# Editing a nanobody against a Dabb family protein

The target is a small protein of the Dabb family. The site is one face of an alpha helix near its C-terminus, together with the beta strand that follows and a nearby loop. Our binder is a nanobody, a single antibody domain with three binding loops, CDR1 to CDR3.

Target sequence: MIRNITLVRARSGHDRARMQDILAQLRAMRIRGMIGLWAGSDLGLREGNWDYGIVADLDDAEAYRRYDTDAEHNRIRGELAPLVEQIARSQIEV

Starting nanobody: QVQLVESGGGLVQAGGTLKLSCAASGSISILLIMAWYRQAPGKQRELVASIYEDGTTQYADSVKGRFTISKDNAENTLYLRMNSLKPEDTAVYYCKAYYEEGNYINAYWGQGTQVTVSS

Predicted starting complex, target first:
């Protein structure tokens, strides 16, 4: 199983209500071989944290390819772009 | 770094057609979304149409059915074909693109091209 981890650093002054709508759209995605998706605002438990986290659990590399090339996911990725300054990614085996 | 250069603006009579182009040049970047915006005198800049990396498109209600956004990936060029133009479409039209460049998502704007629709 692949755990896809995405950290988001938002642009200064980004529309937070719009961001929450986009995160809700991510959580609502249904893609074959995606076990689940969790997304939310950082809790602020440590200074210097990134602003949002997105975790998607995927069955295997084929499921990851479906996730990465999914049309709805790509549209949401484009909707995120105006609000986001930086993205960091890691895919780990679990 | 990406540079965006618009062309194709001009003066046209109501009911006419124009085709805008936006040539993108620059480095190795992952395109996330390209869009056309417009700004009429005294108004805020507004989204007209957008096109995603996979070719999916979205339009503002005011232009739906009249305008067509498209892109040529081989030429890195964005287009806006504007049919049935109205005086209300008079504005400076801007190309905008978001690229993923390393860990950053960077926005680029063109300089704009003037579209004037006379009655």

Nobody has measured binding here; every structure and outcome is a computational prediction. Residues are numbered sequentially along each chain, not by an antibody scheme.

At the start, the nanobody's Leu32, Ile33, Tyr52 and Tyr98 rest on the target's helix, while CDR3 residues 103 to 105 run along its strand. Every edit is to the nanobody, and each design is built on and compared with the baseline, the best design so far.

## Design 1: I33T/Y104A

Ile33 in CDR1 lies against the target's Gly78, and Tyr104 in CDR3 packs on and hydrogen-bonds to the target's Gln86. With threonine and alanine in their places, the design is a poorer predicted binder and cannot be placed reliably on the target. Both edits remove nonpolar surface, and either could be responsible.

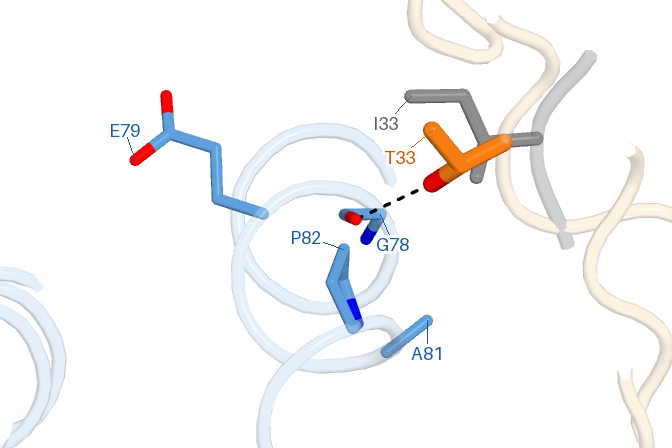
I33T near the target's Gly78 and Ala81, with the old side chain in gray, the new one in orange and target residues in blue. Dashes in these pictures mark polar contacts in a single prediction; the discussion ignores those that don't recur across predictions.

## Design 2: Y98L

Tyr98 in CDR3 covers Ala81 and Pro82 at the end of the target's helix. Leucine here makes a far poorer predicted binder, with no dependable bound structure. Aromatic rings stack well on proline, and a branched side chain probably cannot supply the same broad, flat surface.

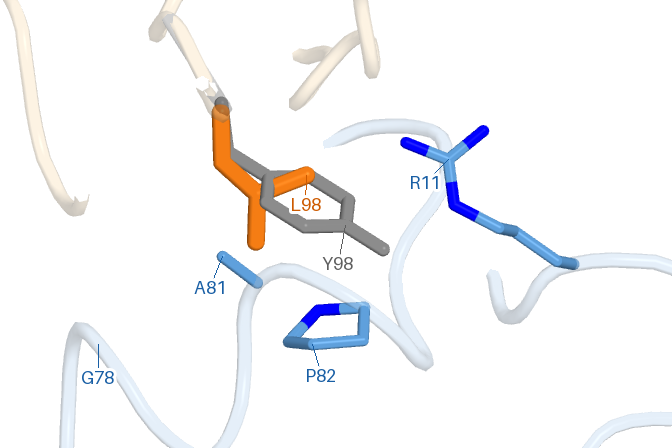
Y98L, overlaid on the baseline's pose, beside the target's Ala81 and Pro82.

## Design 3: D54Y

Asp54 in CDR2 only grazes the target's Ala71. Changing it to tyrosine gives a better predicted binder, which becomes the baseline.

Tyr54 packs on the target's Thr69 and Asn74, with a hydrogen bond to Asn74 involving the backbone. Its neighbors engage too: Tyr52 reaches Asn74 and hydrogen-bonds to Glu79, and Glu53 forms a salt bridge with Arg77. The ring appears to seat the whole loop against the helix, and losing a negative charge near the target's Asp68 may also help.

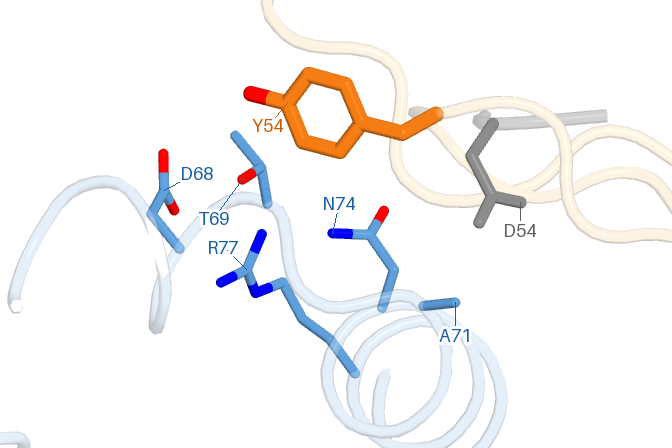
D54Y among the target's Asp68, Thr69, Ala71, Asn74 and Arg77.

## Design 4: Y52F/Y104W

Tyr52 in CDR2 lies over the target's Asn74, Arg75, Gly78 and Glu79, hydrogen-bonding to the last, while Tyr104 holds Gln86. With phenylalanine and tryptophan, the design is about as good a predicted binder, and the baseline stays.

Both tyrosine hydrogen bonds go, as does the Glu53 salt bridge. However, Phe52 keeps most of the packing, Trp104 spreads onto the target's Glu85, and the nanobody's Gln58 picks up a hydrogen bond to Glu79. Gains and losses may simply cancel.

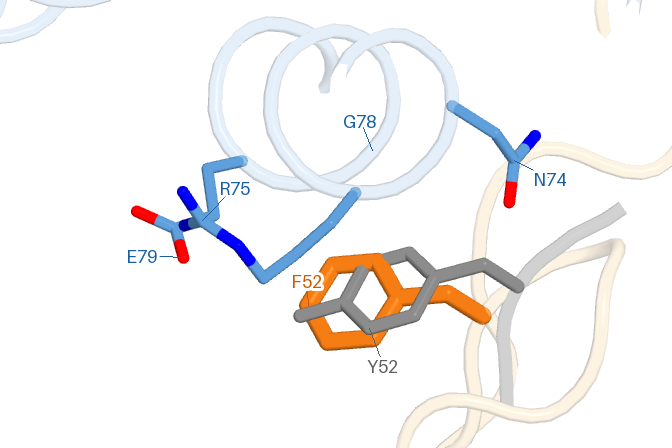
Y52F over the target's Asn74, Arg75, Gly78 and Glu79.

## Design 5: Y54D/Y104R

This design returns Tyr54, which sits on the target's Thr69 and Asn74, to aspartate, and puts arginine in place of Tyr104 against Gln86. It is a poorer predicted binder.

Arg104 still packs on Gln86 and adds a salt bridge to Glu85, but Asp54 touches Arg75 instead, and the contacts gained in design 3 disappear. Undoing that earlier edit is the likely cost, though arginine's own effect cannot be separated.

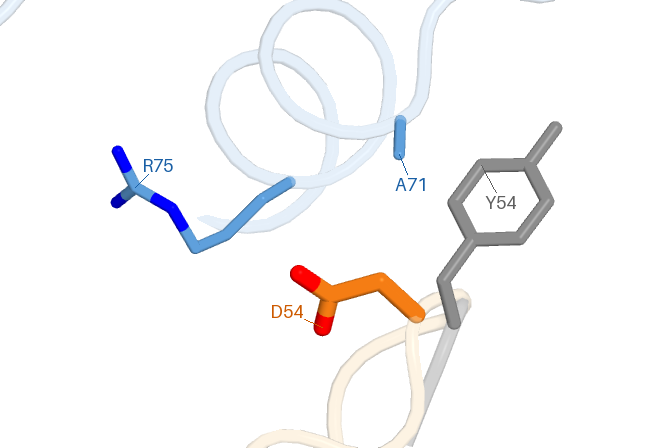
Y54D near the target's Ala71 and Arg75, with the baseline overlaid on the new pose.

## Design 6: I105L

Ile105 in CDR3 nestles among the target's Ala81, Val84 and Ile87, with backbone hydrogen bonds to Arg11 and Glu85. Its isomer leucine yields a far poorer predicted binder that finds no convincing pose. Shape seems to matter here: isoleucine branches next to the backbone, which favors an extended strand and may fit this hydrophobic patch more closely.

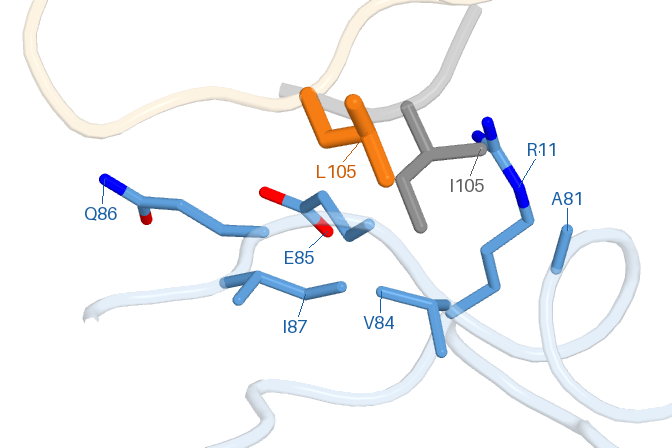
I105L with the target's Arg11, Ala81, Val84, Glu85 and Ile87.

## Design 7: Y54W

Tryptophan replaces the Tyr54 ring that rests on the target's Thr69 and Asn74. The result is a far poorer predicted binder, and its placement is uncertain. Being aromatic is evidently not enough; the double ring may be too wide, and it lacks tyrosine's hydroxyl.

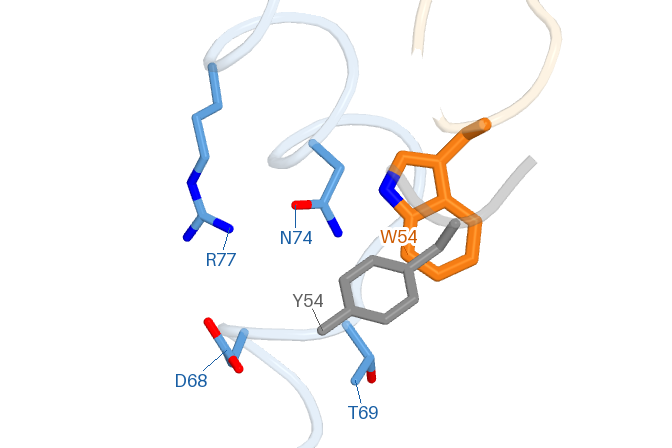
Y54W beside the target's Asp68, Thr69, Asn74 and Arg77.

## Design 8: Y54G/Y98I

Tyr54, on the target's Thr69 and Asn74, becomes glycine, and Tyr98, on Ala81 and Pro82, becomes isoleucine. This is a far poorer predicted binder, without a trustworthy complex. Removing a ring from each end of the helix plausibly leaves too little to hold it.

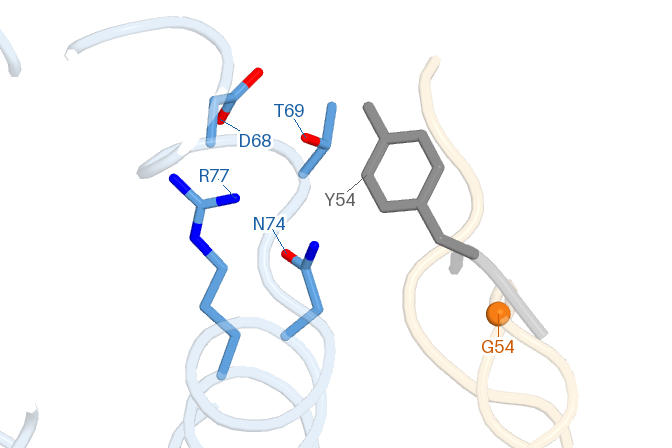
Y54G beside the target's Asp68, Thr69, Asn74 and Arg77.

## Design 9: Y98V

Valine alone now replaces Tyr98 over the target's Ala81 and Pro82, and it makes a far poorer predicted binder. Val98 hardly reaches Ala81 and misses Pro82. The nanobody's Leu32 also leaves Ala81, and Tyr54 loses its hydrogen bond to Asn74, suggesting that the ring at 98 helps position the other loops.

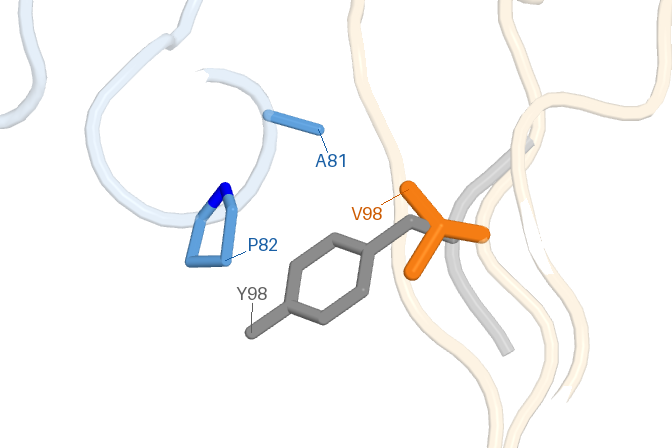
Y98V next to the target's Ala81 and Pro82.

## Design 10: E53V/Y98I

Glu53 in CDR2 has a salt bridge to the target's Arg77 and a backbone hydrogen bond to Asn74. It becomes valine, while Tyr98, over Ala81 and Pro82, becomes isoleucine. Together they give a poorer predicted binder.

Val53 only brushes Asn74, and Ile98 keeps Ala81 but not Pro82. Leu32 slips off Ala81, and Tyr52 and Tyr54 lose hydrogen bonds to the helix. Either edit could be loosening the grip.

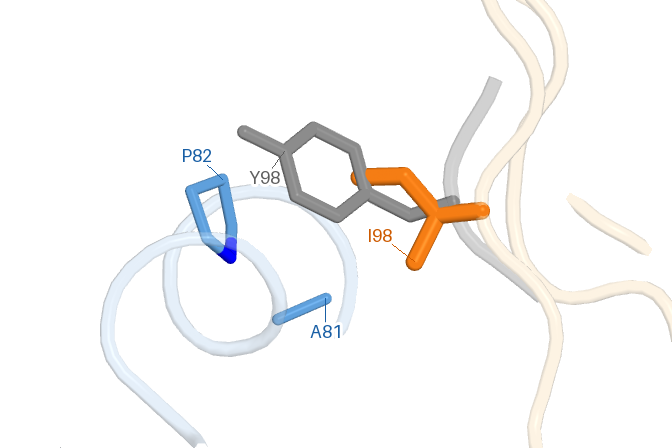
Y98I next to the target's Ala81 and Pro82.

## Design 11: Y52L/N103Y

Leucine replaces Tyr52, which spans the target's helix from Asn74 to Glu79, and tyrosine replaces Asn103 in CDR3, whose backbone pairs with the target's Ile87. The design is a far poorer predicted binder, and no reliable pose emerges. Position 52 may need a ring, as phenylalanine supplied in design 4, or tyrosine may crowd the strand.

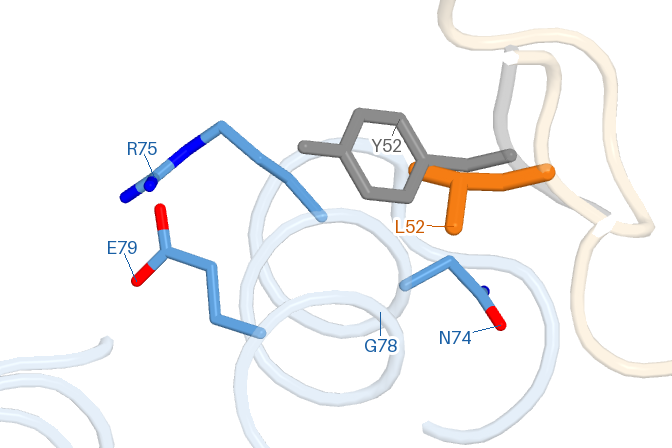
Y52L over the target's Asn74, Arg75, Gly78 and Glu79.

## Design 12: E100L/N103T

In CDR3, Glu100 forms a salt bridge with the target's Arg89, and Asn103 pairs backbone to backbone with Ile87. Leucine and threonine here make a better predicted binder and the new baseline.

Leu100 has little contact with Arg89, so that salt bridge appears dispensable. Thr103 keeps the backbone pairing and adds a hydrogen bond to the target's Gln86. Threonine's preference for strands is an appealing explanation, but neither edit is tested alone.

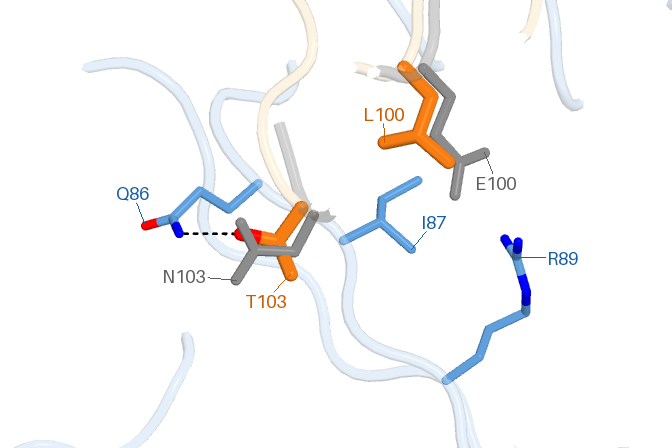
N103T and E100L along the target's Gln86, Ile87 and Arg89.

## Design 13: I33V

Ile33, against the target's Gly78, is shortened by one carbon to valine. The design is a better predicted binder, and Val33 is carried forward.

It still packs on Gly78, so the contacts do not explain the gain. Glycine leaves the helix backbone exposed, and a smaller nonpolar partner may allow a closer approach.

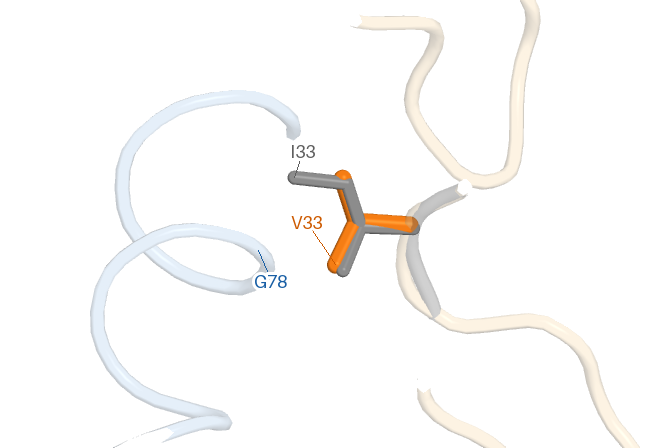
I33V against the target's Gly78.

## Design 14: T56I/Q58K

In CDR2, Thr56 barely reaches the target's Ala71 and Asn74, and Gln58 lies against Arg75. Isoleucine and lysine produce a better predicted binder, and both join the baseline.

Ile56 packs on Ala71 and Arg75, while Lys58 forms a salt bridge with Glu79 despite sitting near the positive Arg75. Nearby, Tyr54 gains Ala71, Glu53 packs on Asn74 and Leu32 reaches Arg77. Tyr52 leaves Asn74, and both the Glu53 salt bridge and a Tyr54 hydrogen bond to Asp68 are lost. The added packing and new charge pair seem to outweigh these losses, though the credit cannot be divided.

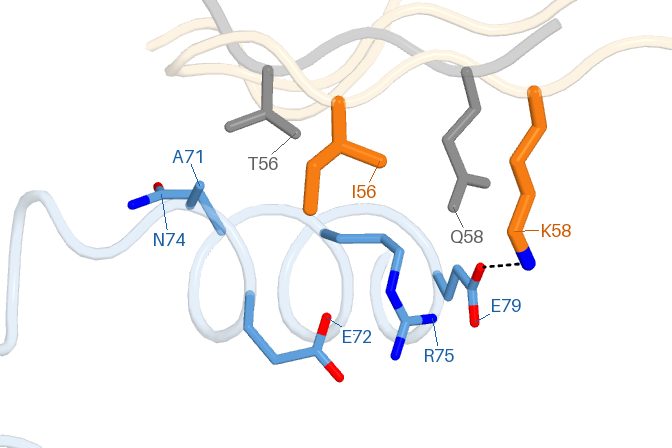
T56I and Q58K facing the target's Ala71, Asn74, Arg75 and Glu79.

## Design 15: Y54G/Y104R

Tyr54 now covers the target's Thr69, Ala71 and Asn74, and Tyr104 lies on Glu85 and Gln86. Swapping them for glycine and arginine gives a poorer predicted binder. Gly54 scarcely touches the helix, while Arg104 keeps Gln86 and forms a salt bridge with Glu85. As in design 5, that bridge apparently cannot make up for the missing tyrosines.

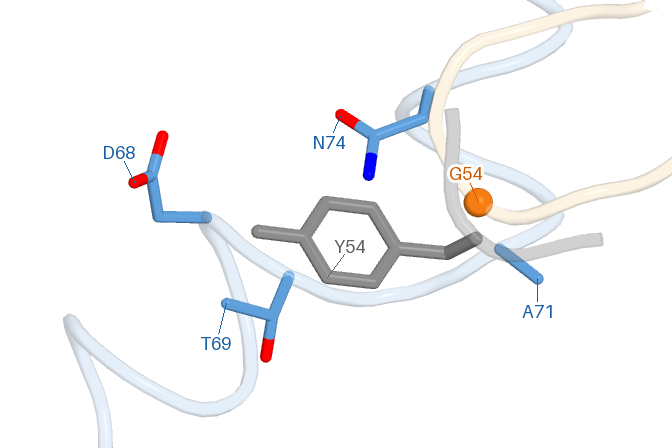
Y54G near the target's Asp68, Thr69, Ala71 and Asn74.

## Design 16: Y98I

Isoleucine replaces Tyr98 on the target's Ala81 and Pro82, this time with no other edit. It is a poorer predicted binder. Ile98 touches both residues, yet Leu32 loses the target's Arg77 and Tyr104 loses Glu85. Reaching the same partners does not seem to reproduce the support the ring gives its neighbors.

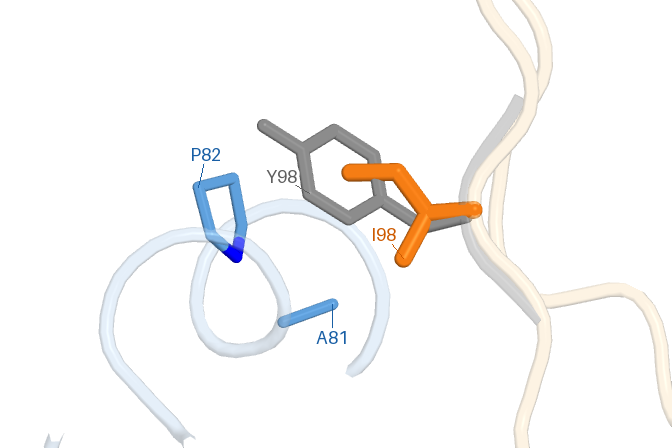
Y98I against the target's Ala81 and Pro82.

## Design 17: L32F/I105R

Leu32 in CDR1, on the target's Arg77 and Ala81, becomes phenylalanine, and Ile105, among Ala81, Val84 and Ile87, becomes arginine. The outcome is a far poorer predicted binder with no credible pose. Arginine is the likelier cause, since it brings charge to a hydrophobic patch beside the target's Arg11, but phenylalanine may contribute.

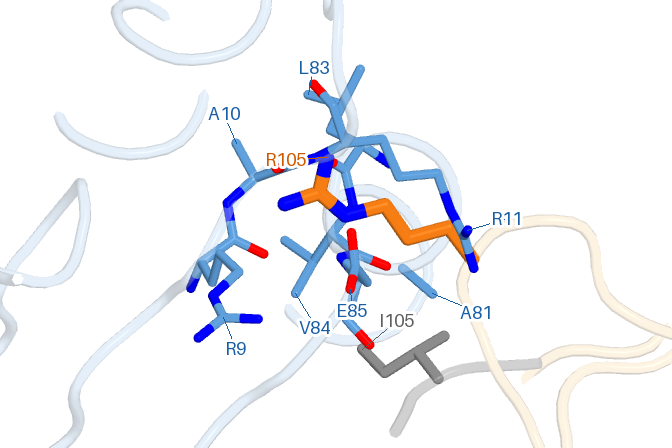
I105R, overlaid on the baseline's pose, near the target's Arg11, Ala81, Val84 and Glu85.

## Design 18: K58R

Lys58 pairs with the target's Glu79, close to Arg75. With arginine, the design is neither a better nor a poorer predicted binder to any clear degree, so lysine stays. Arg58 keeps the salt bridge but lies near the target's Arg18 as well as Arg75. Either positive side chain appears to serve.

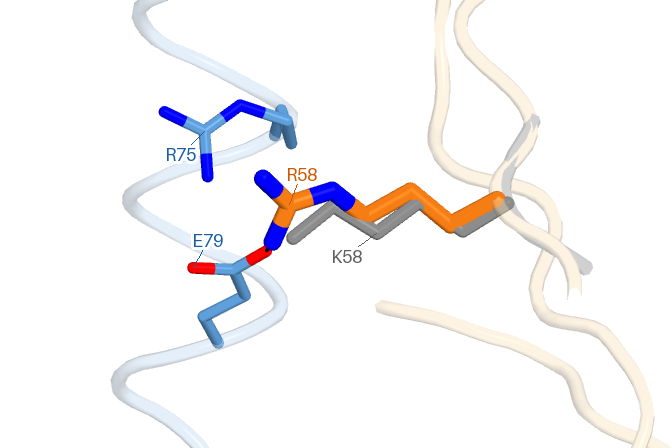
K58R beside the target's Arg75 and Glu79.

## The best design

Design 14 is the best overall, carrying I33V/D54Y/T56I/Q58K/E100L/N103T. It is a far better predicted binder than the starting nanobody, and its interface is modelled with confidence.

Final nanobody: QVQLVESGGGLVQAGGTLKLSCAASGSISILLVMAWYRQAPGKQRELVASIYEYGITKYADSVKGRFTISKDNAENTLYLRMNSLKPEDTAVYYCKAYYLEGTYINAYWGQGTQVTVSS

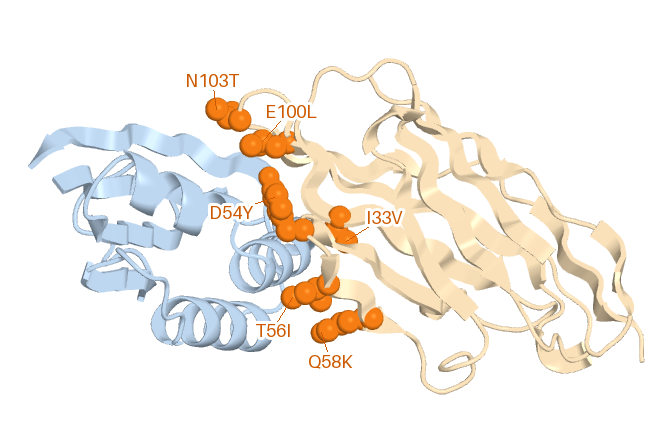
The final complex, with the target in pale blue, the nanobody in pale orange and the side chains that differ from the start as orange spheres.

## What this target wants

Along the helix, the predictions favor tyrosine at both ends: nanobody position 54 over the target's Thr69, Ala71 and Asn74, and position 98 over Ala81 and Pro82. Between them, they favor an aromatic ring at 52 and a small nonpolar valine at 33 against Gly78, with Leu32 retained beside Ala81. Isoleucine at 56 and a positive residue at 58, facing Glu79, are favored as a pair.

Along the strand, the predictions favor backbone pairing through positions 103 and 105, with isoleucine at 105 filling the patch of Ala81, Val84 and Ile87. Threonine at 103 does well alongside leucine at 100, and an aromatic residue suits 104.

They argue against aliphatic side chains at 98, tryptophan or small residues at 54, and even so mild a change as leucine at 105. Salt bridges to the target's Arg77 and Arg89 appear expendable, and one to Glu85 does not rescue a design that has lost Tyr54. In these models, close-fitting shape generally counts for more than an extra charge pair.